Researcher: The target is the Tetracyclin repressor-like C-terminal domain-containing protein from Mycobacteriaceae.

Target sequence: MHRNPDDLPSALLETQRRQLSEVTSVSCFDAWRDSLVATSGRSGDPPGGALGVLIARLADRNEGAREEAASYFAGWHRLLATTMRRLQDRGRLHHDADPEALATGLVAGVQGGYLRARASGSPHHLLVAIEMALAHIRSFADQV

Starting minibinder: MTDGRMDFLLFFNENFLRNVREYLRSVRDRRLRREVQRFAALGLRDVAGLFRRHARARRARGGR

The two are predicted to dock like this:
Amino acid sequence: MHRNPDDLPSALLETQRRQLSEVTSVSCFDAWRDSLVATSGRSGDPPGGALGVLIARLADRNEGAREEAASYFAGWHRLLATTMRRLQDRGRLHHDADPEALATGLVAGVQGGYLRARASGSPHHLLVAIEMALAHIRSFADQV
Amino acid sequence: MTDGRMDFLLFFNENFLRNVREYLRSVRDRRLRREVQRFAALGLRDVAGLFRRHARARRARGGR
Repeated sequence: MHRNPDDLPSALLETQRRQLSEVTSVSCFDAWRDSLVATSGRSGDPPGGALGVLIARLADRNEGAREEAASYFAGWHRLLATTMRRLQDRGRLHHDADPEALATGLVAGVQGGYLRARASGSPHHLLVAIEMALAHIRSFADQV
Repeated sequence: MTDGRMDFLLFFNENFLRNVREYLRSVRDRRLRREVQRFAALGLRDVAGLFRRHARARRARGGR
């Protein structure tokens, strides 16, 4: 008795991997932000779009849901940190930037934006949270 | 909202707070640090409201 090969967390990570591989400058994160929010609106009714759908499905499962959620966010953090390191290596982010920390900020922003959107019913909180994290990333682009 | 969903949202909230704390260690800009702290505080307030509504619903059903 086994499950998986078309689970939603893996599909979402692959979509993010493809999109993030196209990022060549900090300004590319504007399109990343917009497509994440647009994908959210098309994929579901819960706040936070595709992430909201993932969290709702994991919350309905008892077994393994915490581990799958942790694995998803760790994988997503890794993709984001890799993207930040690539930008830094190419001179798009100042050498004092910490790619791991910037990635943590994006993940935290999305997590908190989701929680607020869920509590209030307003998806706007997700956009605001992502913008807060992107402003921080941009401050390291302005230093170069 | 089921008890299982509330337990998962509690876990999710704790994961979020851990990430905020880790992120704040790296934030040097005083204005941004204050913004992040405010963002987290507002999120905690909203989540606490969800938990209070859930607890009231349980008491109304005799789950005191």

Modeller: Every structure and binding outcome here is a computed prediction, not a measurement.

Researcher: The first trial combines M1W, V36A and L42R. The binder's M1, in a loop, grazes target R118, while V36 and L42 on helix 2 rest against target M132 and R116. Is this variant predicted to bind less well than the starting sequence?

Modeller: Yes, far less well, and no reliable pose emerges. Arginine beside target R116 could be repelled, but the three effects can't be separated.

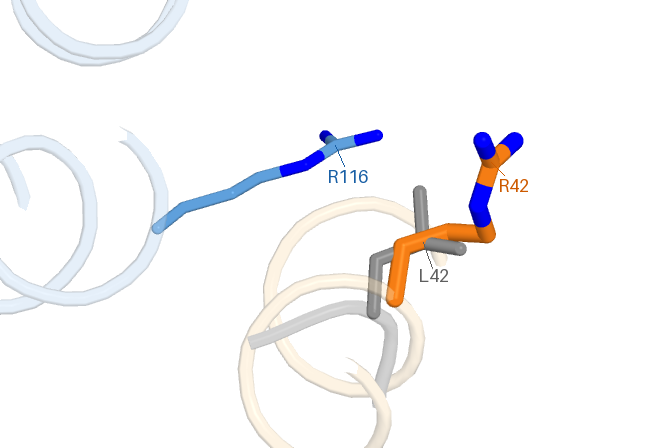
L42R beside target R116, with the old side chain gray, the new one orange and target residues blue. In every panel, a dashed line is a polar contact in that particular model; only those that persist from model to model count as bonds in the text.

Researcher: Next come L32N, L42Q and R45Q, all on helix 2. L32 touches target H136, while L42 and the positively charged R45 lie by target R116. What is the predicted consequence?

Modeller: Decline. It is large, and the binder's placement becomes uncertain. Making two leucines polar may cost more than easing the arginine repulsion returns.

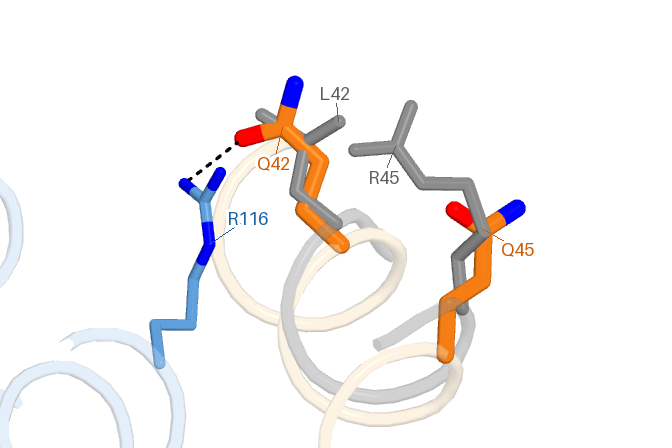
L42Q and R45Q beside target R116.

Researcher: F8 on binder helix 1 sits among target I55, L58, A59, A65 and A69. Would F8D disrupt binding?

Modeller: Yes, predicted binding is severely disrupted, with no dependable pose. Aspartate probably pays heavily for bringing a charge into this nonpolar patch.

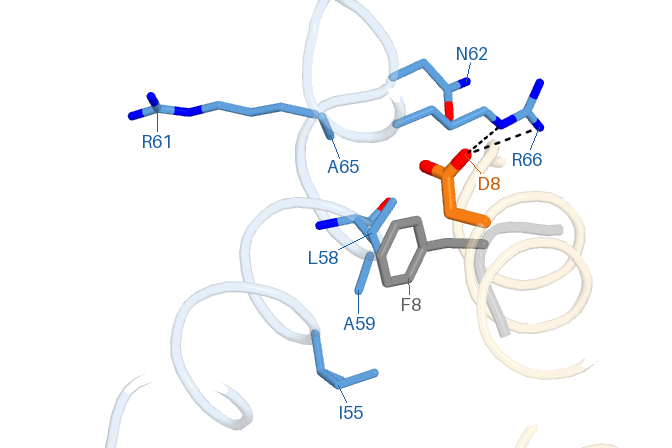
F8D among target residues including I55, L58, A59 and A65.

Researcher: Binder E35, on helix 2, lies against target M132. Does E35I bind less well than the parent sequence?

Modeller: Yes, much less well in the prediction, which settles on no clear pose. Isoleucine beside methionine looks chemically reasonable, so the contacts don't explain this.

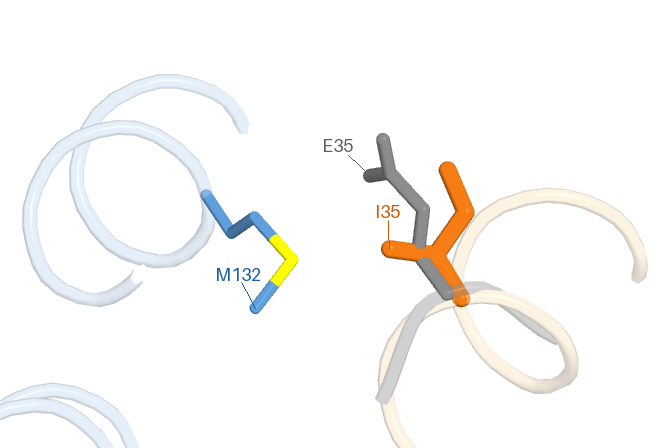
E35I beside target M132.

Researcher: What about L32N alone, replacing the leucine against target H136? Give me one word.

Modeller: Decline. The predicted loss is steep, and the pose is unresolved. Leucine probably gives the histidine ring a nonpolar surface that asparagine can't supply. This substitution could be enough to account for the earlier triple containing it.

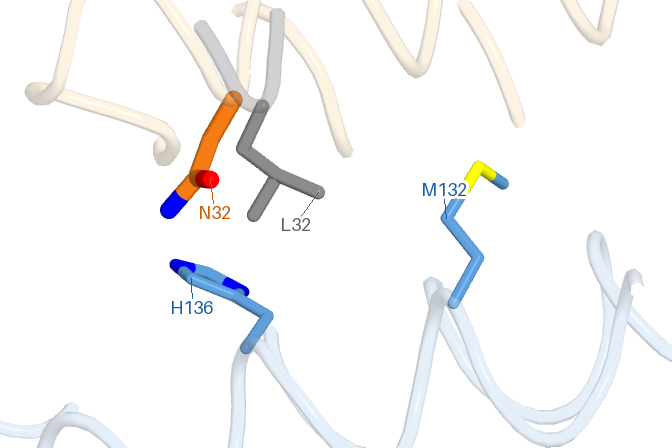
L32N near target M132 and H136.

Researcher: S26 on binder helix 1 only brushes target A101. Would S26V disrupt binding?

Modeller: Yes, modelled binding falls sharply, leaving no trustworthy pose. That faint contact offers little explanation, though a branched valine might crowd the site or suit the helix poorly.

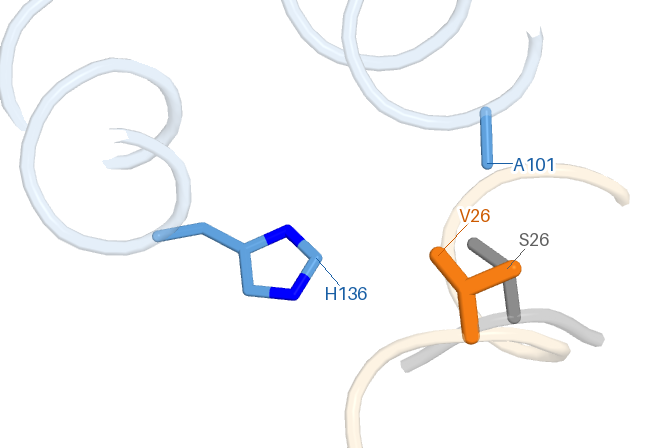
S26V near target A101 and H136.

Researcher: Now N15Y, N19H and Y23Q on helix 1. N15 and N19 hydrogen-bond to target Q111, and N19 also touches target T104 and A108. Y23 lies over target A101 and G105 and hydrogen-bonds to H136. Is predicted binding weaker?

Modeller: Yes, far weaker, with no convincing placement. All three original side chains make hydrogen bonds that the replacements may not preserve, but no single substitution can be blamed.

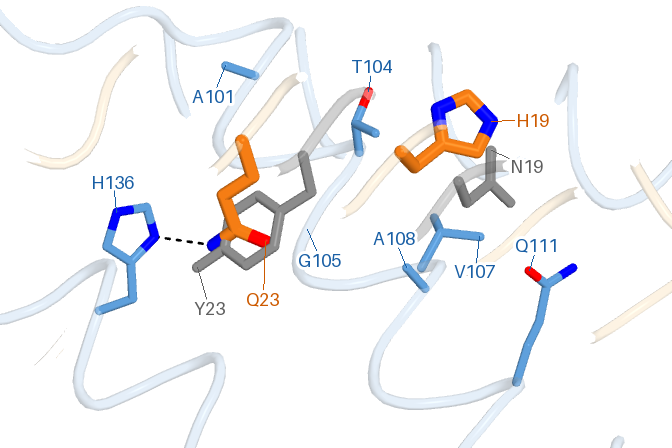
Y23Q and N19H near target A101, T104, A108, Q111 and H136.

Researcher: This trial joins F12S with N19H and S26V. F12, on helix 1, contacts target I55, F73, Q111, Y114 and L115. N19 bonds to target Q111, and S26 skims target A101. A verdict on the consequence?

Modeller: Decline. Computed binding drops a long way, and the pose is uncertain. S26V is already damaging alone, so this says little about the other two.

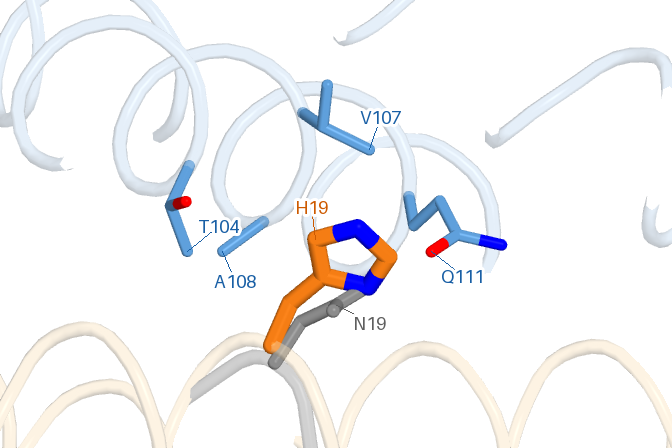
N19H near target T104, V107, A108 and Q111.

Researcher: Would F12S by itself, removing the ring from that same pocket, disrupt binding?

Modeller: Yes, predicted binding is badly disrupted. Serine keeps only target L115. Binder R5 also loses its salt bridge to target D60, and binder F8 leaves target A65. Serine may offer too little nonpolar surface here.

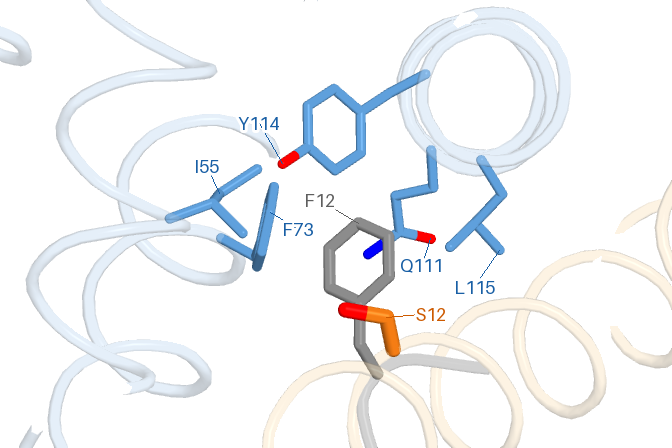
F12S among target I55, F73, Q111, Y114 and L115.

Researcher: The parent sequence is still the starting one. Does F12T, replacing the same ring, bind less well?

Modeller: No, it is predicted to bind far better, and it becomes the parent sequence. Threonine touches target F73, Q111 and L115. Binder R5, F8 and F11 gain target I55, L54 and F73 respectively, although the bridge to target D60 and F8's contacts with target A59 and A65 go. A compact residue may let helix 1 settle differently, with threonine's methyl group providing packing that serine lacks.

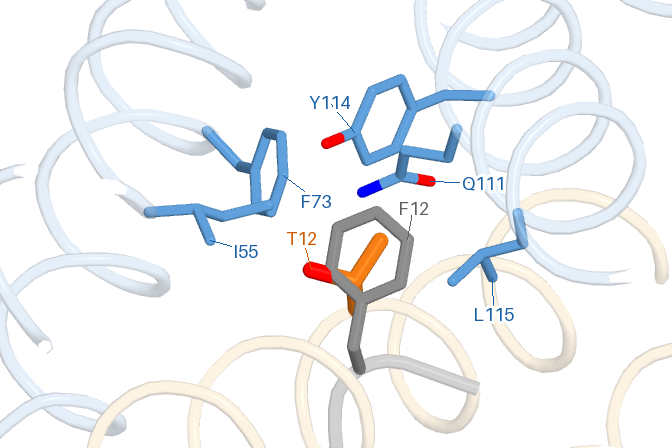
F12T among target I55, F73, Q111, Y114 and L115.

Researcher: Next are T12I, N15T and N19P, replacing that threonine and both asparagines bonded to target Q111. The predicted consequence?

Modeller: Decline. It is severe, with no credible pose. Proline tends to break helices, and the hydrogen bonds are probably lost, but each substitution's share is unknown.

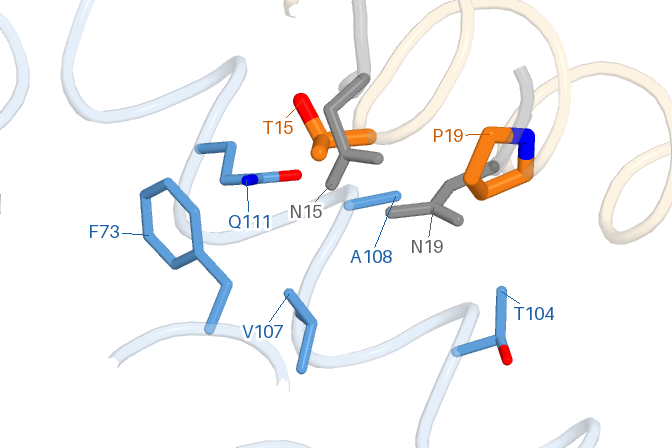
N19P and N15T near target F73, T104, A108 and Q111.

Researcher: L50 on binder helix 2 rests on target A119. Would L50F disrupt binding?

Modeller: No, modelled binding looks undisturbed, and the parent sequence stays. Phenylalanine still meets target A119, and binder F39 picks up target V128. The larger ring seems to fit without finding a new partner.

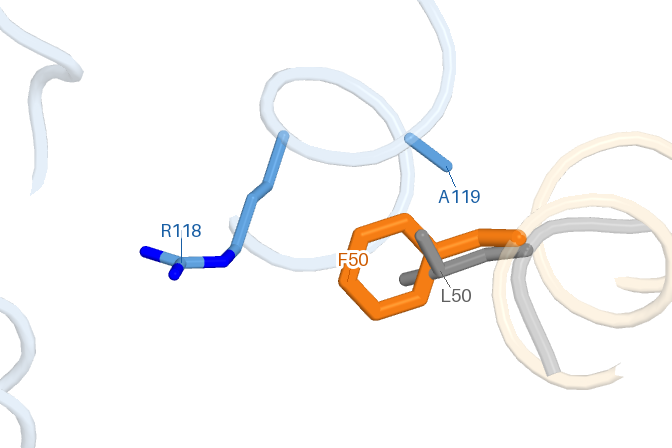
L50F beside target R118 and A119.

Researcher: Binder N19 touches target T104 and A108 and bonds to Q111. Does N19W bind less well than the parent sequence?

Modeller: Yes, far less well by prediction. Tryptophan reaches target H77, T104, V107 and A108 but gives up the hydrogen bond. Binder R5 also loses target I55, and binder T12 loses target F73. The added bulk apparently fails to replace a well-placed polar group and may shift the helix.

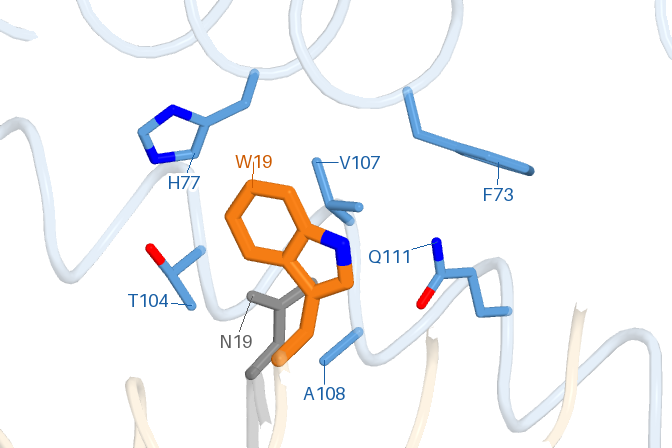
N19W among target H77, T104, V107, A108 and Q111.

Researcher: G43 on binder helix 2 hardly reaches target R116. How would you sum up G43V?

Modeller: Improvement. The predicted gain is clear, so G43V is carried forward. Valine nestles against target G112, L115 and R116, probably filling space that glycine leaves empty. Other contacts shift both ways: binder F39, for example, gains target G109 and loses R116.

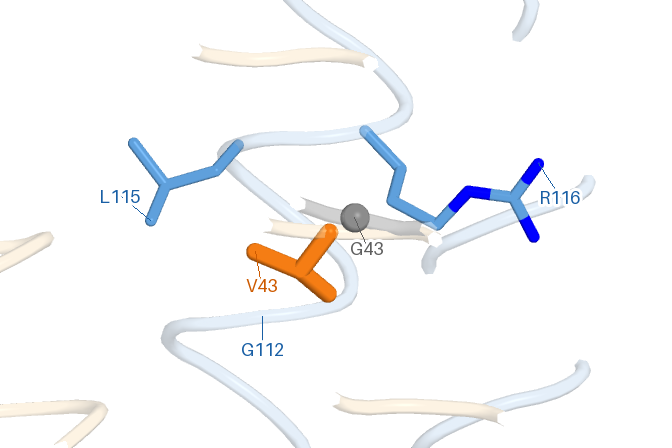
G43V beside target G112, L115 and R116.

Researcher: Would E35A, shortening the side chain against target M132, disrupt binding?

Modeller: No, predicted binding is about the same, and the substitution isn't kept here. Alanine scarcely reaches M132, so the glutamate's contact and charge appear dispensable. The earlier E35I loss may reflect isoleucine's shape, though that trial has a different parent sequence.

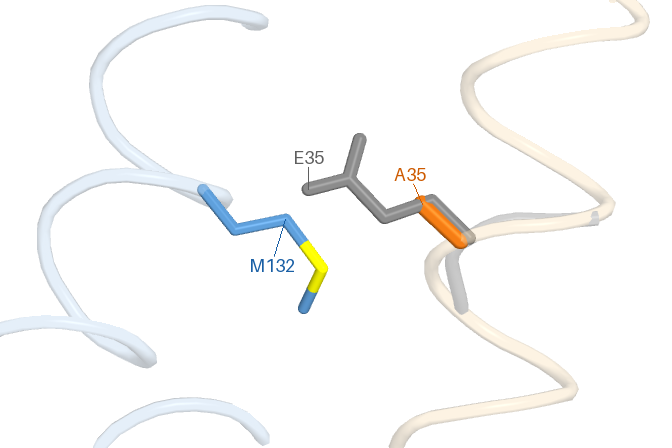
E35A beside target M132.

Researcher: N13 on binder helix 1 now just grazes target L115. Is N13S expected to bind less well?

Modeller: No, about as well, so the parent sequence stands. Serine grazes L115 too, suggesting that either small polar residue serves at this marginal contact.

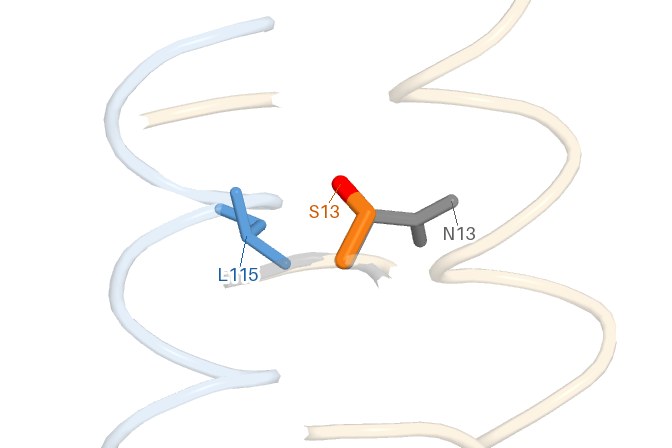
N13S beside target L115.

Researcher: F16 on binder helix 1 covers target A108, Q111 and G112. A verdict on F16K?

Modeller: Decline. The computed loss is large, with no reliable pose. The target's alanine and glycine probably form a shallow surface that suits a flat ring and offers nothing to lysine's charge.

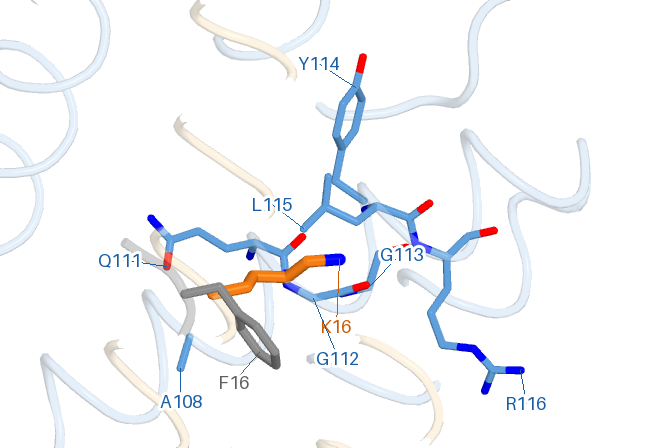
F16K laid onto the parent sequence's pose, near target A108, Q111, G112 and L115.

Researcher: Now R5E, F8M and E35A together. R5, on helix 1, touches target I55 and A59 and sits near the like charge of target R118. F8 contacts target L54, I55, L58, A69 and F73, and E35 meets target M132. Would these disrupt binding?

Modeller: No, they enhance predicted binding, and all three are kept. E5 forms a salt bridge with target R118, M8 fits against target I55, L58, A59 and A65, and A35 only brushes target M132. Binder D7 gains a bridge to target R66, and binder L9 gains target Y114 and L115, while binder T12 loses target F73. Turning repulsion into attraction plausibly helps, and methionine keeps its patch nonpolar, but neither substitution is tested alone.

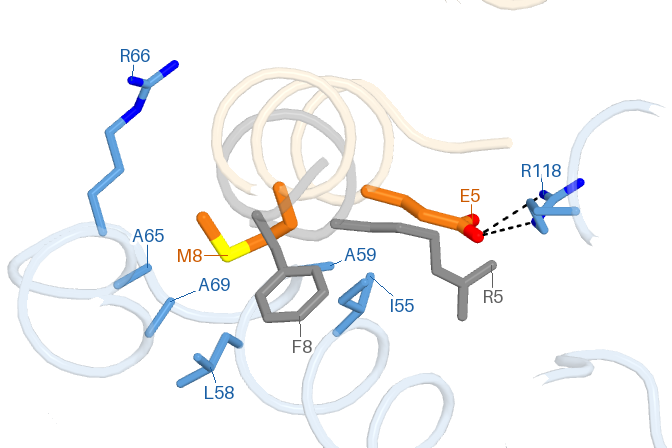
F8M and R5E near target I55, L58, A59, A65 and R118.

Researcher: Which design is best overall?

Modeller: That variant, carrying R5E, F8M, F12T, E35A and G43V. It is predicted to bind far better than the start, with a confidently modelled interface.

Its sequence: MTDGEMDMLLFTNENFLRNVREYLRSVRDRRLRRAVQRFAALVLRDVAGLFRRHARARRARGGR

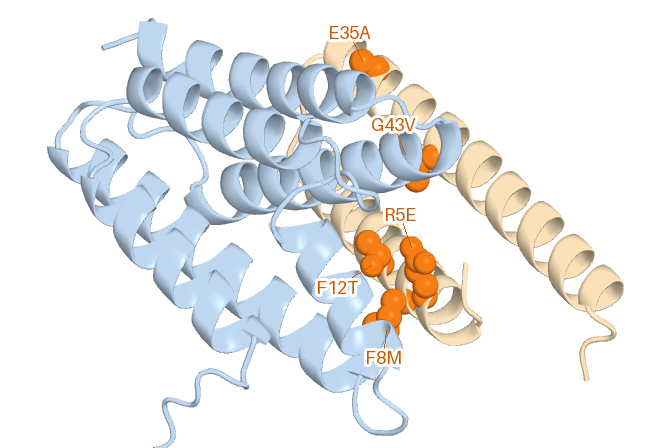
The whole final complex, with the target pale blue, the binder pale orange and side chains that differ from the start as orange spheres.

Researcher: What does this target want from a binder?

Modeller: The predictions favor two helices presenting nonpolar side chains of well-matched size. On the binder, that means methionine or phenylalanine at 8, compact threonine at 12, phenylalanine at 16, leucine at 32 and valine at 43. Binder F39 also covers the surface around target G112 and M132, though no trial varies it.

They also favor keeping binder N19's hydrogen bond to target Q111. Binder N15 and Y23 bond to target Q111 and H136, and acidic residues at binder 5 and 7 pair with target R118 and R66, but their individual worth is untested. Serine at 13, alanine at 35 and phenylalanine at 50 are tolerated.

The predictions argue against aspartate or lysine in the nonpolar sites at 8 and 16 respectively, serine at 12, tryptophan at 19 and asparagine at 32. Adding a branched hydrophobic residue is no general remedy either: it improves predicted binding at 43, where there seems to be room, but sharply weakens it at 26 and 35.